Scientist: The target is a HEAT repeat domain-containing protein from Planctomycetota, and the binder is a nanobody.

Target sequence: MARRSFLLLLATFALLGGALSCRKPTSEVRAELVSGTPTQQARAAVRLAGRQDVESVPDLIRLLDDQDPAVRMYAIMALQDLTGRTYGYKFYASEQERAAAIQRWREALRRGEIPAAVRQEGV

Starting nanobody: QVQLQESGGGLVQAGGSLRLSCAASGSITPINKSGWYRQAPGKQREFVAISDGEEEVSAGSVKGRFTISRDNAKNTVYLQMNSLEPEDTAVYYCNVVDNYDLYWGQGTQVTVSA

A model of the two together, with the target as the first chain:
């Protein structure tokens, strides 16, 4: 009984999701970046850049290694918008060139050069 | 709001050519990042050609045959498809980025007969 009622409520929320899609919570957009389909990941990357969501930087760096070149393109676009950096990454470059640039991104993250998980407070 | 309308699909014989158009309407900035994807029956949607506004990349399966371009005077993205093969049969979707969102068209069917 509860499982069927729960499924009907989820279906109702899914049908009404269009009305809620005008402004998804940032936590839901981050979830799509992490675990969505390639098209959801591409859209999430674009939206997170628009929201200035610096907490997404580590996940965007992971997407620079995606098999889908469009996911890579939107990830580097978002990273450049959020950080002002590319570290020489080009989504269309060879696998070897992309791997080298991704390593530079990961090193910058590890050194704390990128404000990856901390939103800047104006104080 | 950005709305995309694709056109130019249809039935074509192998070896033929098609030009797909994707007209953007609404309050849109000049098109910069854009792409074409396709989905054949029973397969996942795959990229075909993408552009960041300066460079273009096409999938290995269509390299040398398909070219993405744009005309910002018309707010339109194009896919030129040459030397079509039956394996190119799919629904083709365009996308553009505008104002920190990614917009998709509804798709246009391309069918390539032997």
């Amino acid at each position: 009984m509860a499982r069927r009622s729960f499924l009907l409520l989820l279906a109702t929320f899914a049908l009404l999701g269009g009305a809620l899609s005008c402004r998804k919570p940032t936590s839901e957009v981050r979830a799509e970046l992490v675990s969505g389909t390639p098209t959801q990941q591409a859209r999430a990357a674009v939206r997170l850049a628009g929201r200035q969501d610096v907490e997404s930087v580590p996940d965007l760096i992971r997407l620079l290694d995606d098999q889908d070149p469009a996911v890579r393109m939107y990830a580097i676009m978002a990273l450049q918008d959020l950080t002002g950096r590319t570290y020489g990454y080009k989504f269309y470059a060879s696998e070897q060139e992309r791997a080298a640039a991704i390593q530079r991104w990961r090193e910058a993250l590890r050194r704390g050069e990128i404000p990856a998980a901390v939103r800047q407070e104006g104080v | 709001q950005v709305q995309l309308q694709e056109s130019g699909g249809g039935l074509v014989q192998a070896g033929g050519s098609l030009r797909l158009s994707c007209a953007a309407s609404g309050s849109i900035t000049p098109i910069n990042k854009s792409g074409w994807y396709r989905q054949a029956p029973g397969k996942q949607r795959e990229f075909v050609a993408i552009s960041d506004g300066e460079e273009e990349v096409s999938a290995g399966s269509v390299k040398g045959r398909f070219t993405i371009s744009r005309d910002n005077a018309k707010n339109t993205v194009y896919l030129q498809m040459n030397s079509l093969e039956p394996e190119d049969t799919a629904v083709y979707y365009c996308n553009v980025v505008d104002n920190y969102d990614l917009y998709w068209g509804q798709g246009t069917q391309v069918t390539v007969s032997a």

How does this design sit on the target?

Colleague: Every structure and effect here is a model's prediction, untested by experiment. The nanobody's CDR3 lies across target helices: Leu102 nestles against target Ala42, Arg43 and Tyr74, Asp101 pairs with two arginines, and Tyr100 reaches target Asp81. CDR1 meets target Met73 and Met77, CDR2 extends to the target loop carrying Phe91 and Tyr92, and framework residues cover target Thr39, Pro69 and Ala70. This is our template, and each mutant is compared with it until a better one takes its place.

Scientist: What about Ile50→Asn + Tyr100→His in the nanobody? The isoleucine touches target Pro69, Ala70, Met73 and Phe91; the tyrosine meets target Ala49 and Gly50 and hydrogen-bonds to Asp81.

Colleague: Predicted binding is about the same, so the template stays. Asparagine keeps target Ala70 and Met73, and histidine only Gly50. New framework contacts with target Thr39 and Ala70 may offset the losses.

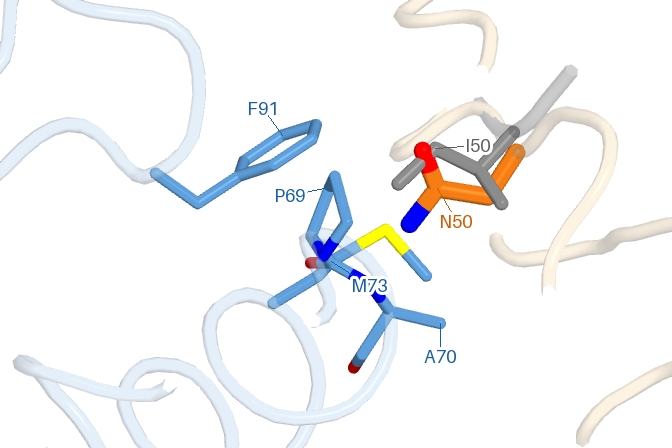
Ile50→Asn, with the old side chain gray, the new one orange, and target Pro69, Ala70, Met73 and Phe91 blue. In every panel, a dashed line is a polar contact in that particular model; only those that persist from model to model count as bonds in the text.

Scientist: And Asp52→Asn, where CDR2 rests against target Met73 and Phe91?

Colleague: The modelled interaction hardly changes, and the template stands. Asparagine keeps both neighbors, suggesting they don't need the negative charge. Elsewhere, binder Tyr37 gains target Thr39, while binder Asn95 loses its hydrogen bond to target Tyr74.

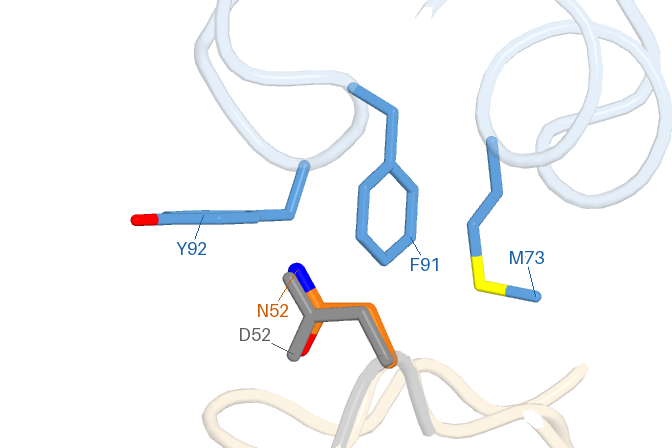
Asp52→Asn beside target Met73, Phe91 and Tyr92.

Scientist: Take Leu102→Glu. Besides touching target Ala42, Arg43 and Tyr74, the leucine makes a backbone hydrogen bond to that arginine.

Colleague: That is predicted to destabilize the complex greatly. Glutamate forms a salt bridge with target Arg43 and touches Val46, but leaves Ala42 and Tyr74, and binder Asp101 loses target Arg47. An ion pair probably cannot repay the cost of putting charge into a largely nonpolar site.

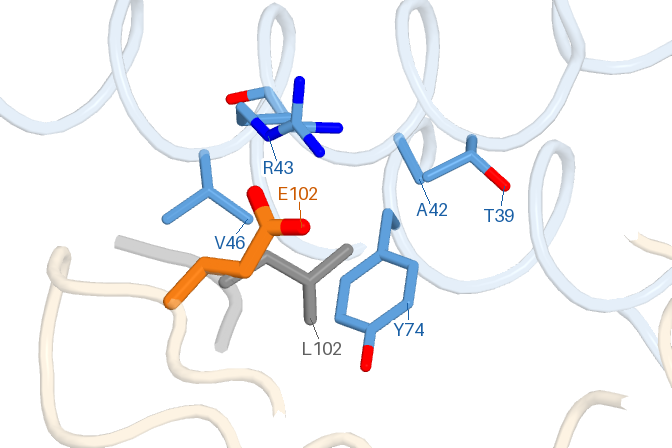
Leu102→Glu among target Thr39, Ala42, Arg43, Val46 and Tyr74.

Scientist: What does Leu102→Gly do at that same site?

Colleague: It is expected to hurt badly, and no reliable binding arrangement emerges. Glycine adds no charge, so the likely causes are missing hydrophobic bulk and a floppier loop.

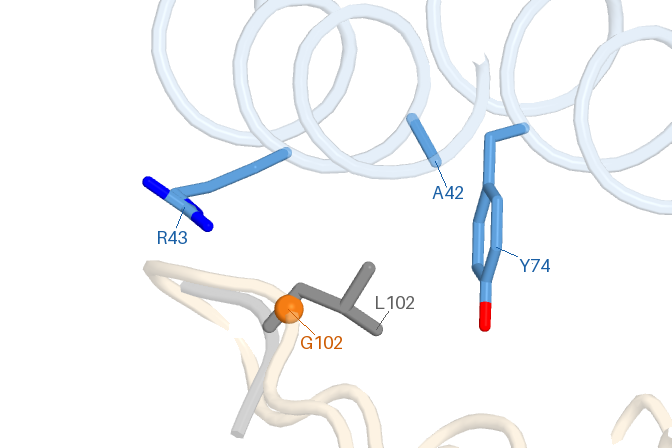
Leu102→Gly with target Ala42, Arg43 and Tyr74.

Scientist: Consider Glu55→Asn + Val57→Ala + Tyr100→Gly + Asp101→Glu. The first two touch target Tyr92, the valine also Phe91. The tyrosine bonds to target Asp81, and the aspartate pairs with target Arg43 and Arg47.

Colleague: The modelled interaction gets weaker. Asparagine only grazes target Tyr92, alanine keeps just Phe91, glycine makes scant contact, and glutamate pairs only with Arg47. Reduced packing in both binder loops is a plausible cause, though no single mutation can be blamed.

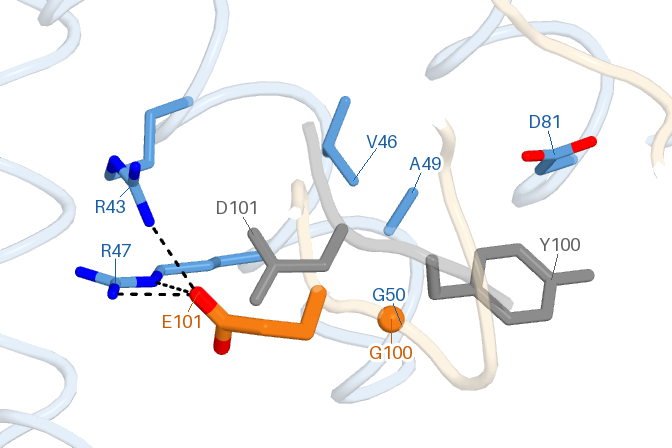
Tyr100→Gly + Asp101→Glu near target Arg43, Arg47, Gly50 and Asp81.

Scientist: How about Ser51→Arg + Val97→Tyr + Tyr100→Lys + Tyr103→Glu? The valine contacts target Val46 and Tyr74, and binder Tyr100 reaches target Asp81. Binder Ser51 and Tyr103 just brush target Met73 and Arg43, respectively.

Colleague: Together they are predicted to impair binding. Glutamate gains a salt bridge to target Arg43, but the new tyrosine trades target Tyr74 for Met77, lysine merely skims target Val46, and the new arginine finds no steady partner. The lost contacts may outweigh the added ion pair.

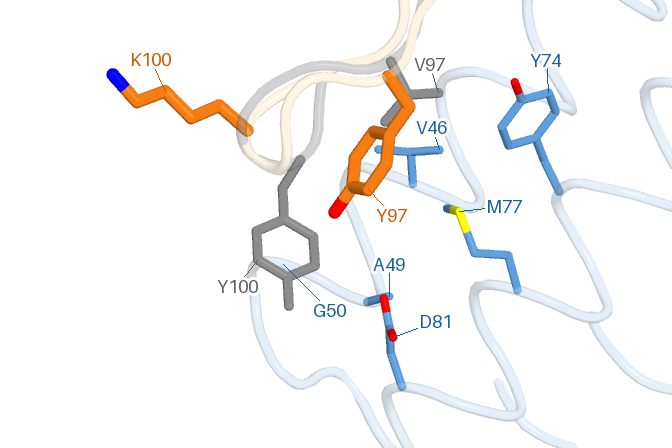
Val97→Tyr + Tyr100→Lys with target Val46, Tyr74, Met77 and Asp81.

Scientist: Next is Ile50→Val + Glu55→Pro + Leu102→Phe + Tyr103→Asp. On the target, the isoleucine covers the Pro69 patch, the glutamate meets Tyr92, the leucine sits between Ala42 and Tyr74, and the tyrosine grazes Arg43.

Colleague: The modelled interaction gets much weaker. Valine loses target Pro69, proline keeps Tyr92, and aspartate has no lasting contact. Phenylalanine retains leucine's neighbors and adds target Val46, but lacks the backbone hydrogen bond. With the framework also gaining contacts, the contacts alone don't explain so large a drop.

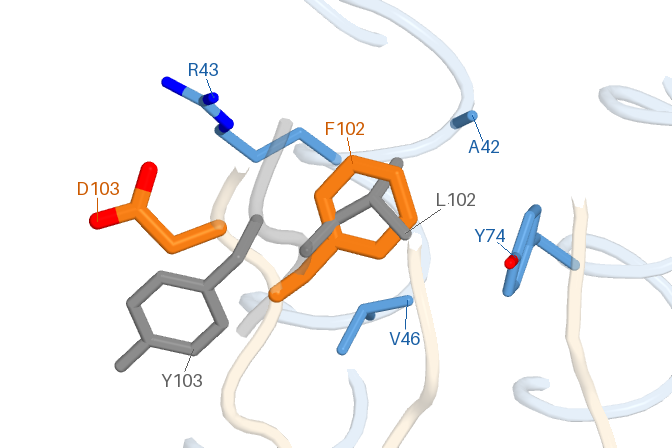
Leu102→Phe + Tyr103→Asp beside target Ala42, Arg43, Val46 and Tyr74.

Scientist: And Ser34→Arg + Asp52→Ser? The CDR1 serine lightly touches target Met73 and Tyr74, while the aspartate lies against Met73 and Phe91.

Colleague: This pair is expected to hurt. The new serine keeps aspartate's contacts, arginine makes no steady ones, and binder Tyr100 loses its packing against target Asp81. Perhaps the long arginine disturbs nearby loops, but its effect isn't isolated.

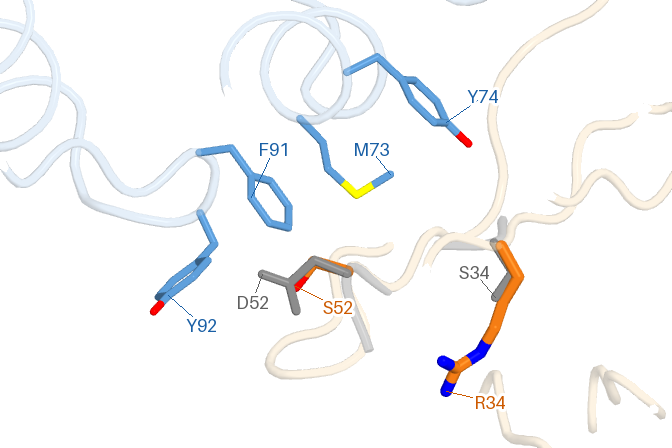
Ser34→Arg + Asp52→Ser near target Met73, Tyr74, Phe91 and Tyr92.

Scientist: What happens with Lys33→Glu + Ser51→Glu + Tyr100→Trp + Asp101→Leu? On the target, lysine lies over Met73 and Met77, serine skims Met73, tyrosine bonds to Asp81, and aspartate pairs with Arg43 and Arg47.

Colleague: They are predicted to impair binding severely, with no dependable placement of the nanobody. Leucine cannot make salt bridges, and extra acidic groups may suit the methionine surface poorly, but these are only inferences.

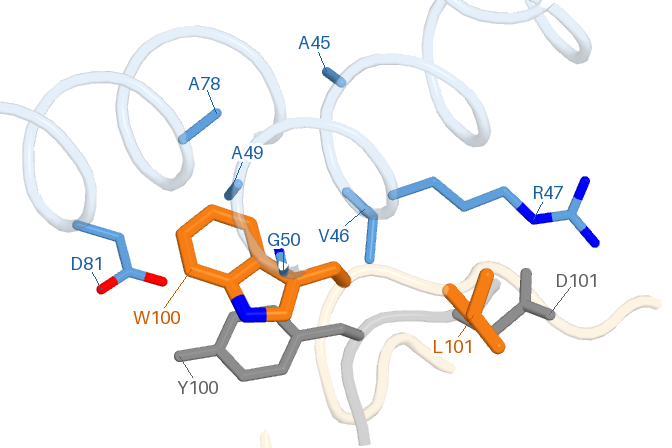
Tyr100→Trp + Asp101→Leu, overlaid on the template's pose, with target Val46, Arg47, Gly50 and Asp81.

Scientist: Then Asp52→Ile + Glu55→Ser + Asp101→Ser + Leu102→Asp? The original CDR2 pair touches target Met73, Phe91 and Tyr92, and the CDR3 pair target Ala42, Arg43, Arg47 and Tyr74.

Colleague: That set is predicted to destabilize the complex sharply, leaving its geometry uncertain. An acid replacing leucine echoes the earlier glutamate mutant, and removing the neighboring salt bridges could add to the damage.

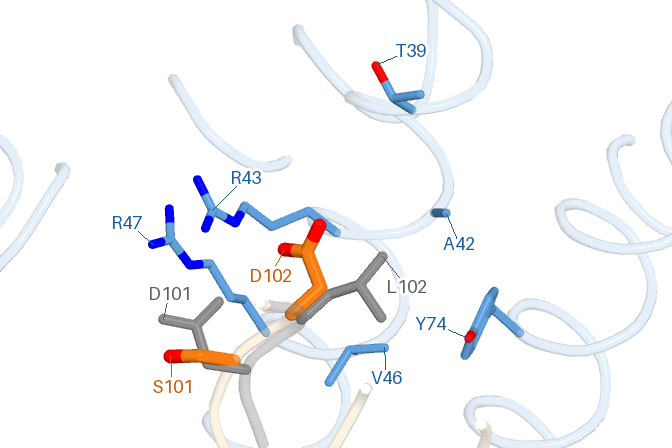
Asp101→Ser + Leu102→Asp, overlaid on the template's pose, with target Ala42, Arg43, Arg47 and Tyr74.

Scientist: What about Glu55→Tyr alone? The glutamate rests against target Tyr92.

Colleague: It is predicted to improve binding, and this mutant becomes the template. Tyrosine keeps the same partner, and an aromatic ring probably suits that target ring better than a carboxylate does. Binder Tyr37 and Arg45 also gain target Thr39, although binder Asn95 loses its hydrogen bond to target Tyr74.

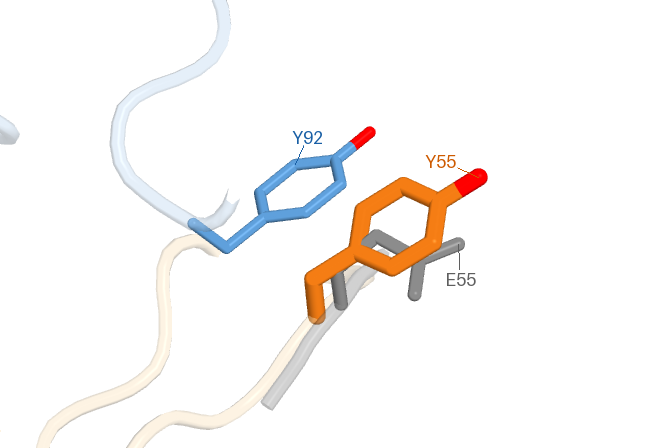
Glu55→Tyr beside target Tyr92.

Scientist: From there, take Ser34→Arg + Tyr55→Pro + Val97→Met + Leu102→Trp. The tyrosine meets target Tyr92; the valine and leucine both contact target Tyr74, which the serine just brushes.

Colleague: The modelled interaction gets far weaker, and no trustworthy pose appears. Larger side chains may overcrowd the area around target Tyr74, while proline removes the newly added aromatic ring.

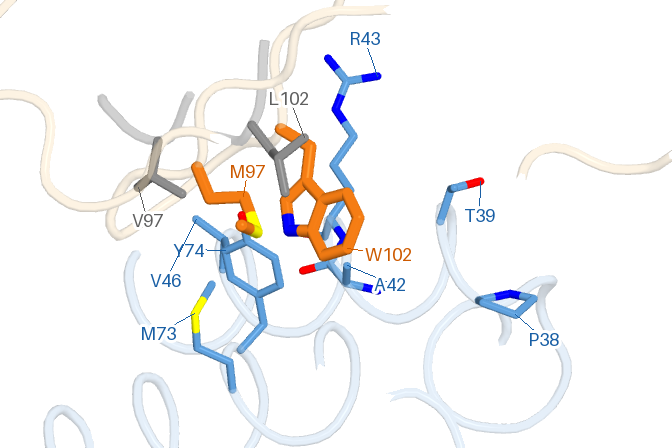
Val97→Met + Leu102→Trp, overlaid on the template's pose, with target Ala42, Arg43, Val46 and Tyr74.

Scientist: And Ser34→Ala + Ile50→Trp + Asp52→Asn + Leu102→Tyr? The serine grazes target Tyr74, the isoleucine and aspartate share target Met73 and Phe91, and the leucine occupies its site by target Ala42.

Colleague: These are expected to hurt greatly, and the nanobody's position is unresolved. Asp52→Asn was neutral alone on the earlier template, so suspicion falls on the two large rings, which may not fit where aliphatic side chains do.

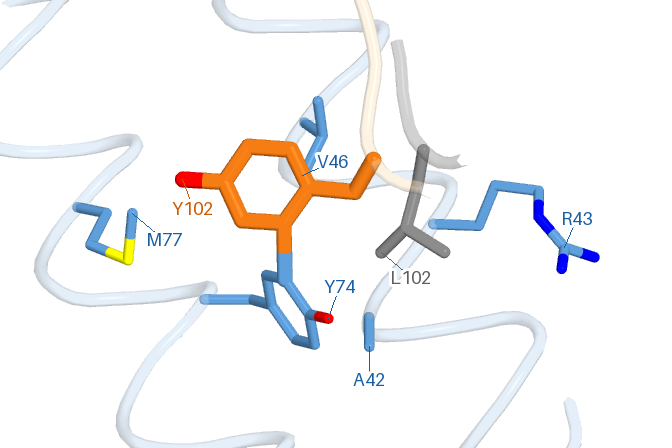
Leu102→Tyr with target Ala42, Arg43, Val46, Tyr74 and Met77.

Scientist: How does Tyr55→Phe fare, at the contact with target Tyr92?

Colleague: Predicted binding is essentially unchanged, so the template keeps tyrosine. Phenylalanine makes the same contact, suggesting that the ring matters more than its hydroxyl.

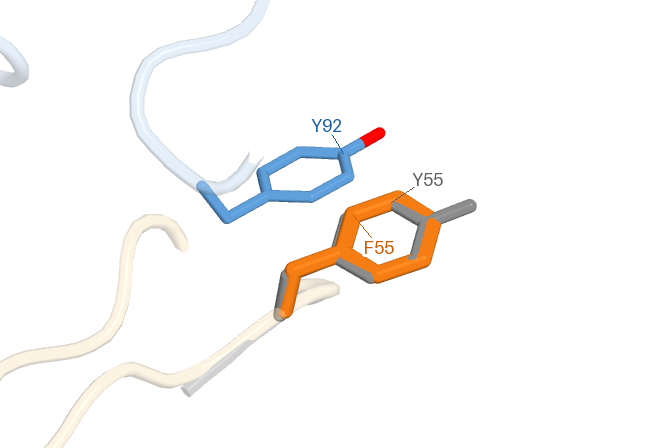
Tyr55→Phe beside target Tyr92.

Scientist: Consider Asp52→Arg + Asp101→Glu. The first aspartate touches target Met73 and Phe91, and the second bridges to target Arg43 and Arg47.

Colleague: The pair is predicted to stabilize the complex, and both mutations join the template. The new arginine lies along target Met77, hydrogen-bonds to Gln80 and forms a salt bridge with Asp81. Glutamate pairs only with target Arg47, while binder Arg45 gains a salt bridge to target Asp68. Arginine's reach to new polar partners is a plausible reason, though neither mutation appears alone.

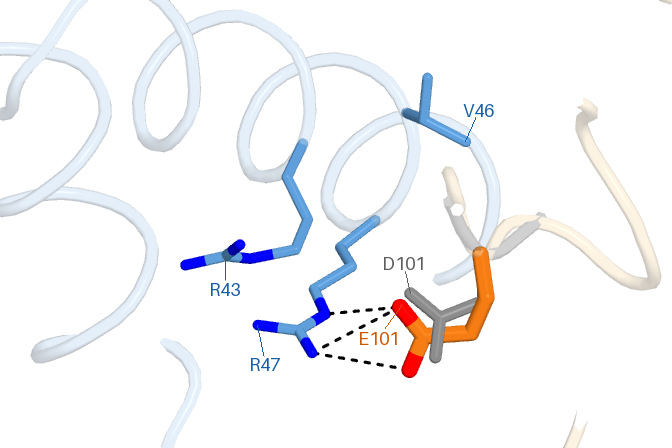
Asp101→Glu near target Arg43, Val46 and Arg47.

Scientist: What of Tyr100→Trp + Leu102→Ser? In this template, the tyrosine touches target Ala49 and Gly50, and the leucine target Ala42, Arg43, Val46 and Tyr74.

Colleague: They are predicted to impair binding heavily, with no convincing bound arrangement. Small, polar serine probably leaves leucine's site underfilled, much as glycine would, and tryptophan may contribute too.

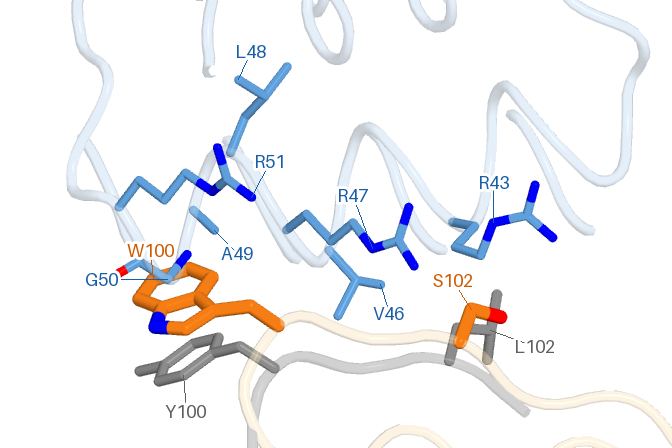
Tyr100→Trp + Leu102→Ser, overlaid on the template's pose, with target Arg43, Val46, Ala49 and Gly50.

Scientist: And Lys33→Pro + Ser34→Ala + Gly53→Asp + Glu56→Ser? Of these CDR1 and CDR2 residues, only the lysine has a steady contact, with target Met77.

Colleague: The modelled interaction gets stronger, and all four enter the template. Proline touches both target Met73 and Met77; the others still lack steady partners. Nearby contacts rearrange, and binder Arg45 loses its salt bridge. Proline may suit the nonpolar methionines and stiffen CDR1, but the credit belongs to the group.

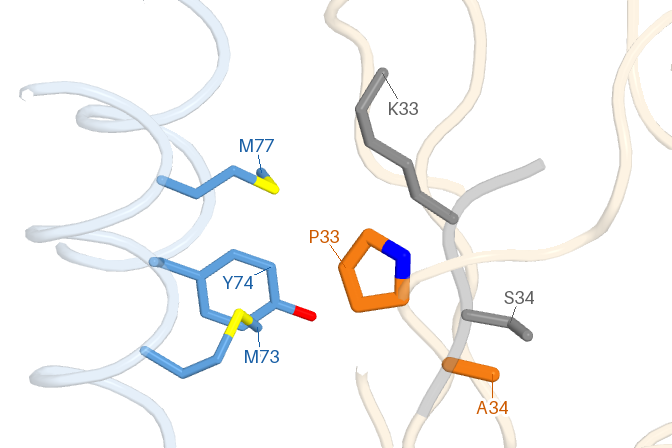
Lys33→Pro + Ser34→Ala with target Met73, Tyr74 and Met77.

Scientist: What about Pro33→Ile + Tyr100→Val? The proline covers those methionines, while the tyrosine now touches target Ala49 and Gly50 and hydrogen-bonds to target Asp81 and Arg119.

Colleague: That is expected to hurt a great deal. Isoleucine keeps both methionines and adds target Tyr74, but valine has no stable contact, and the nanobody shifts. Losing tyrosine's reach and hydrogen bonds may matter here, although an earlier mutant tolerated histidine, and isoleucine could share the blame.

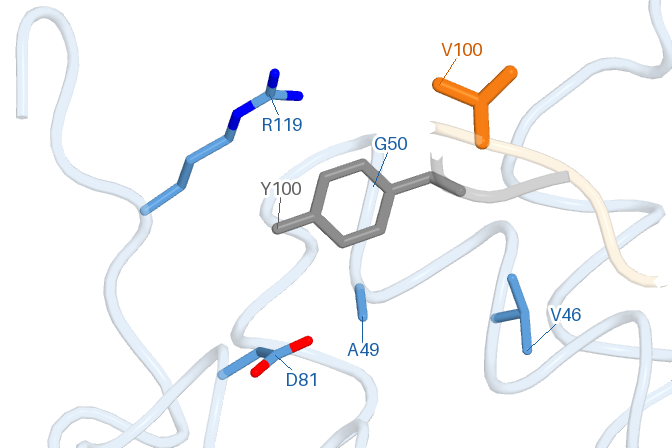
Tyr100→Val with target Val46, Ala49, Gly50, Asp81 and Arg119.

Scientist: Which design comes out best overall?

Colleague: The current template, carrying Lys33→Pro + Ser34→Ala + Asp52→Arg + Gly53→Asp + Glu55→Tyr + Glu56→Ser + Asp101→Glu. Together these are predicted to improve binding greatly over the start, with a confidently modelled interface.

Its sequence: QVQLQESGGGLVQAGGSLRLSCAASGSITPINPAGWYRQAPGKQREFVAISRDEYSVSAGSVKGRFTISRDNAKNTVYLQMNSLEPEDTAVYYCNVVDNYELYWGQGTQVTVSA

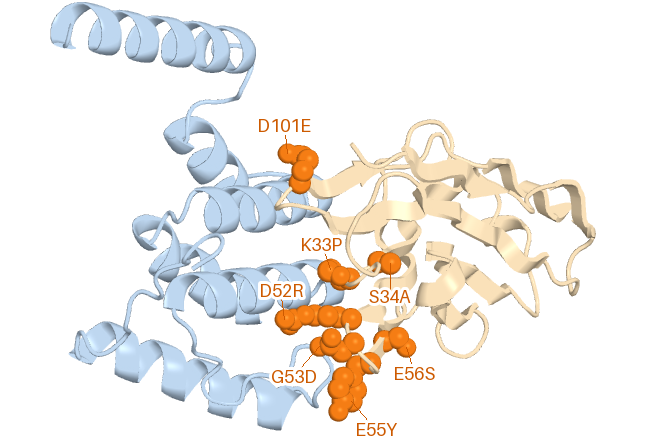
The whole final complex, with the target pale blue, the binder pale orange, and side chains that differ from the start as orange spheres.

Scientist: So what does this target want from a binder?

Colleague: In CDR3, the predictions favor leucine at binder position 102, against target Ala42, Arg43 and Tyr74. Beside it, they favor keeping an acid at 101 for target Arg47, a compact valine at 97 for target Val46 and Tyr74, and a polar aromatic at 100, where tyrosine reaches target Asp81 and Arg119.

In CDR2, the clearest preference is an aromatic ring at 55 against target Tyr92, with nonpolar residues at 50 and 57 covering the adjacent surface. Arginine at 52, reaching target Gln80, and proline at 33 in CDR1, over the target methionines, are also favored, though only as parts of combinations.

The predictions argue most strongly against charge or lost bulk at binder position 102, and every combination with an aromatic there also fares poorly. So do those that remove the ring at 100 or put arginine at 34. On this surface, a new salt bridge seems a poor trade for well-fitted hydrophobic packing.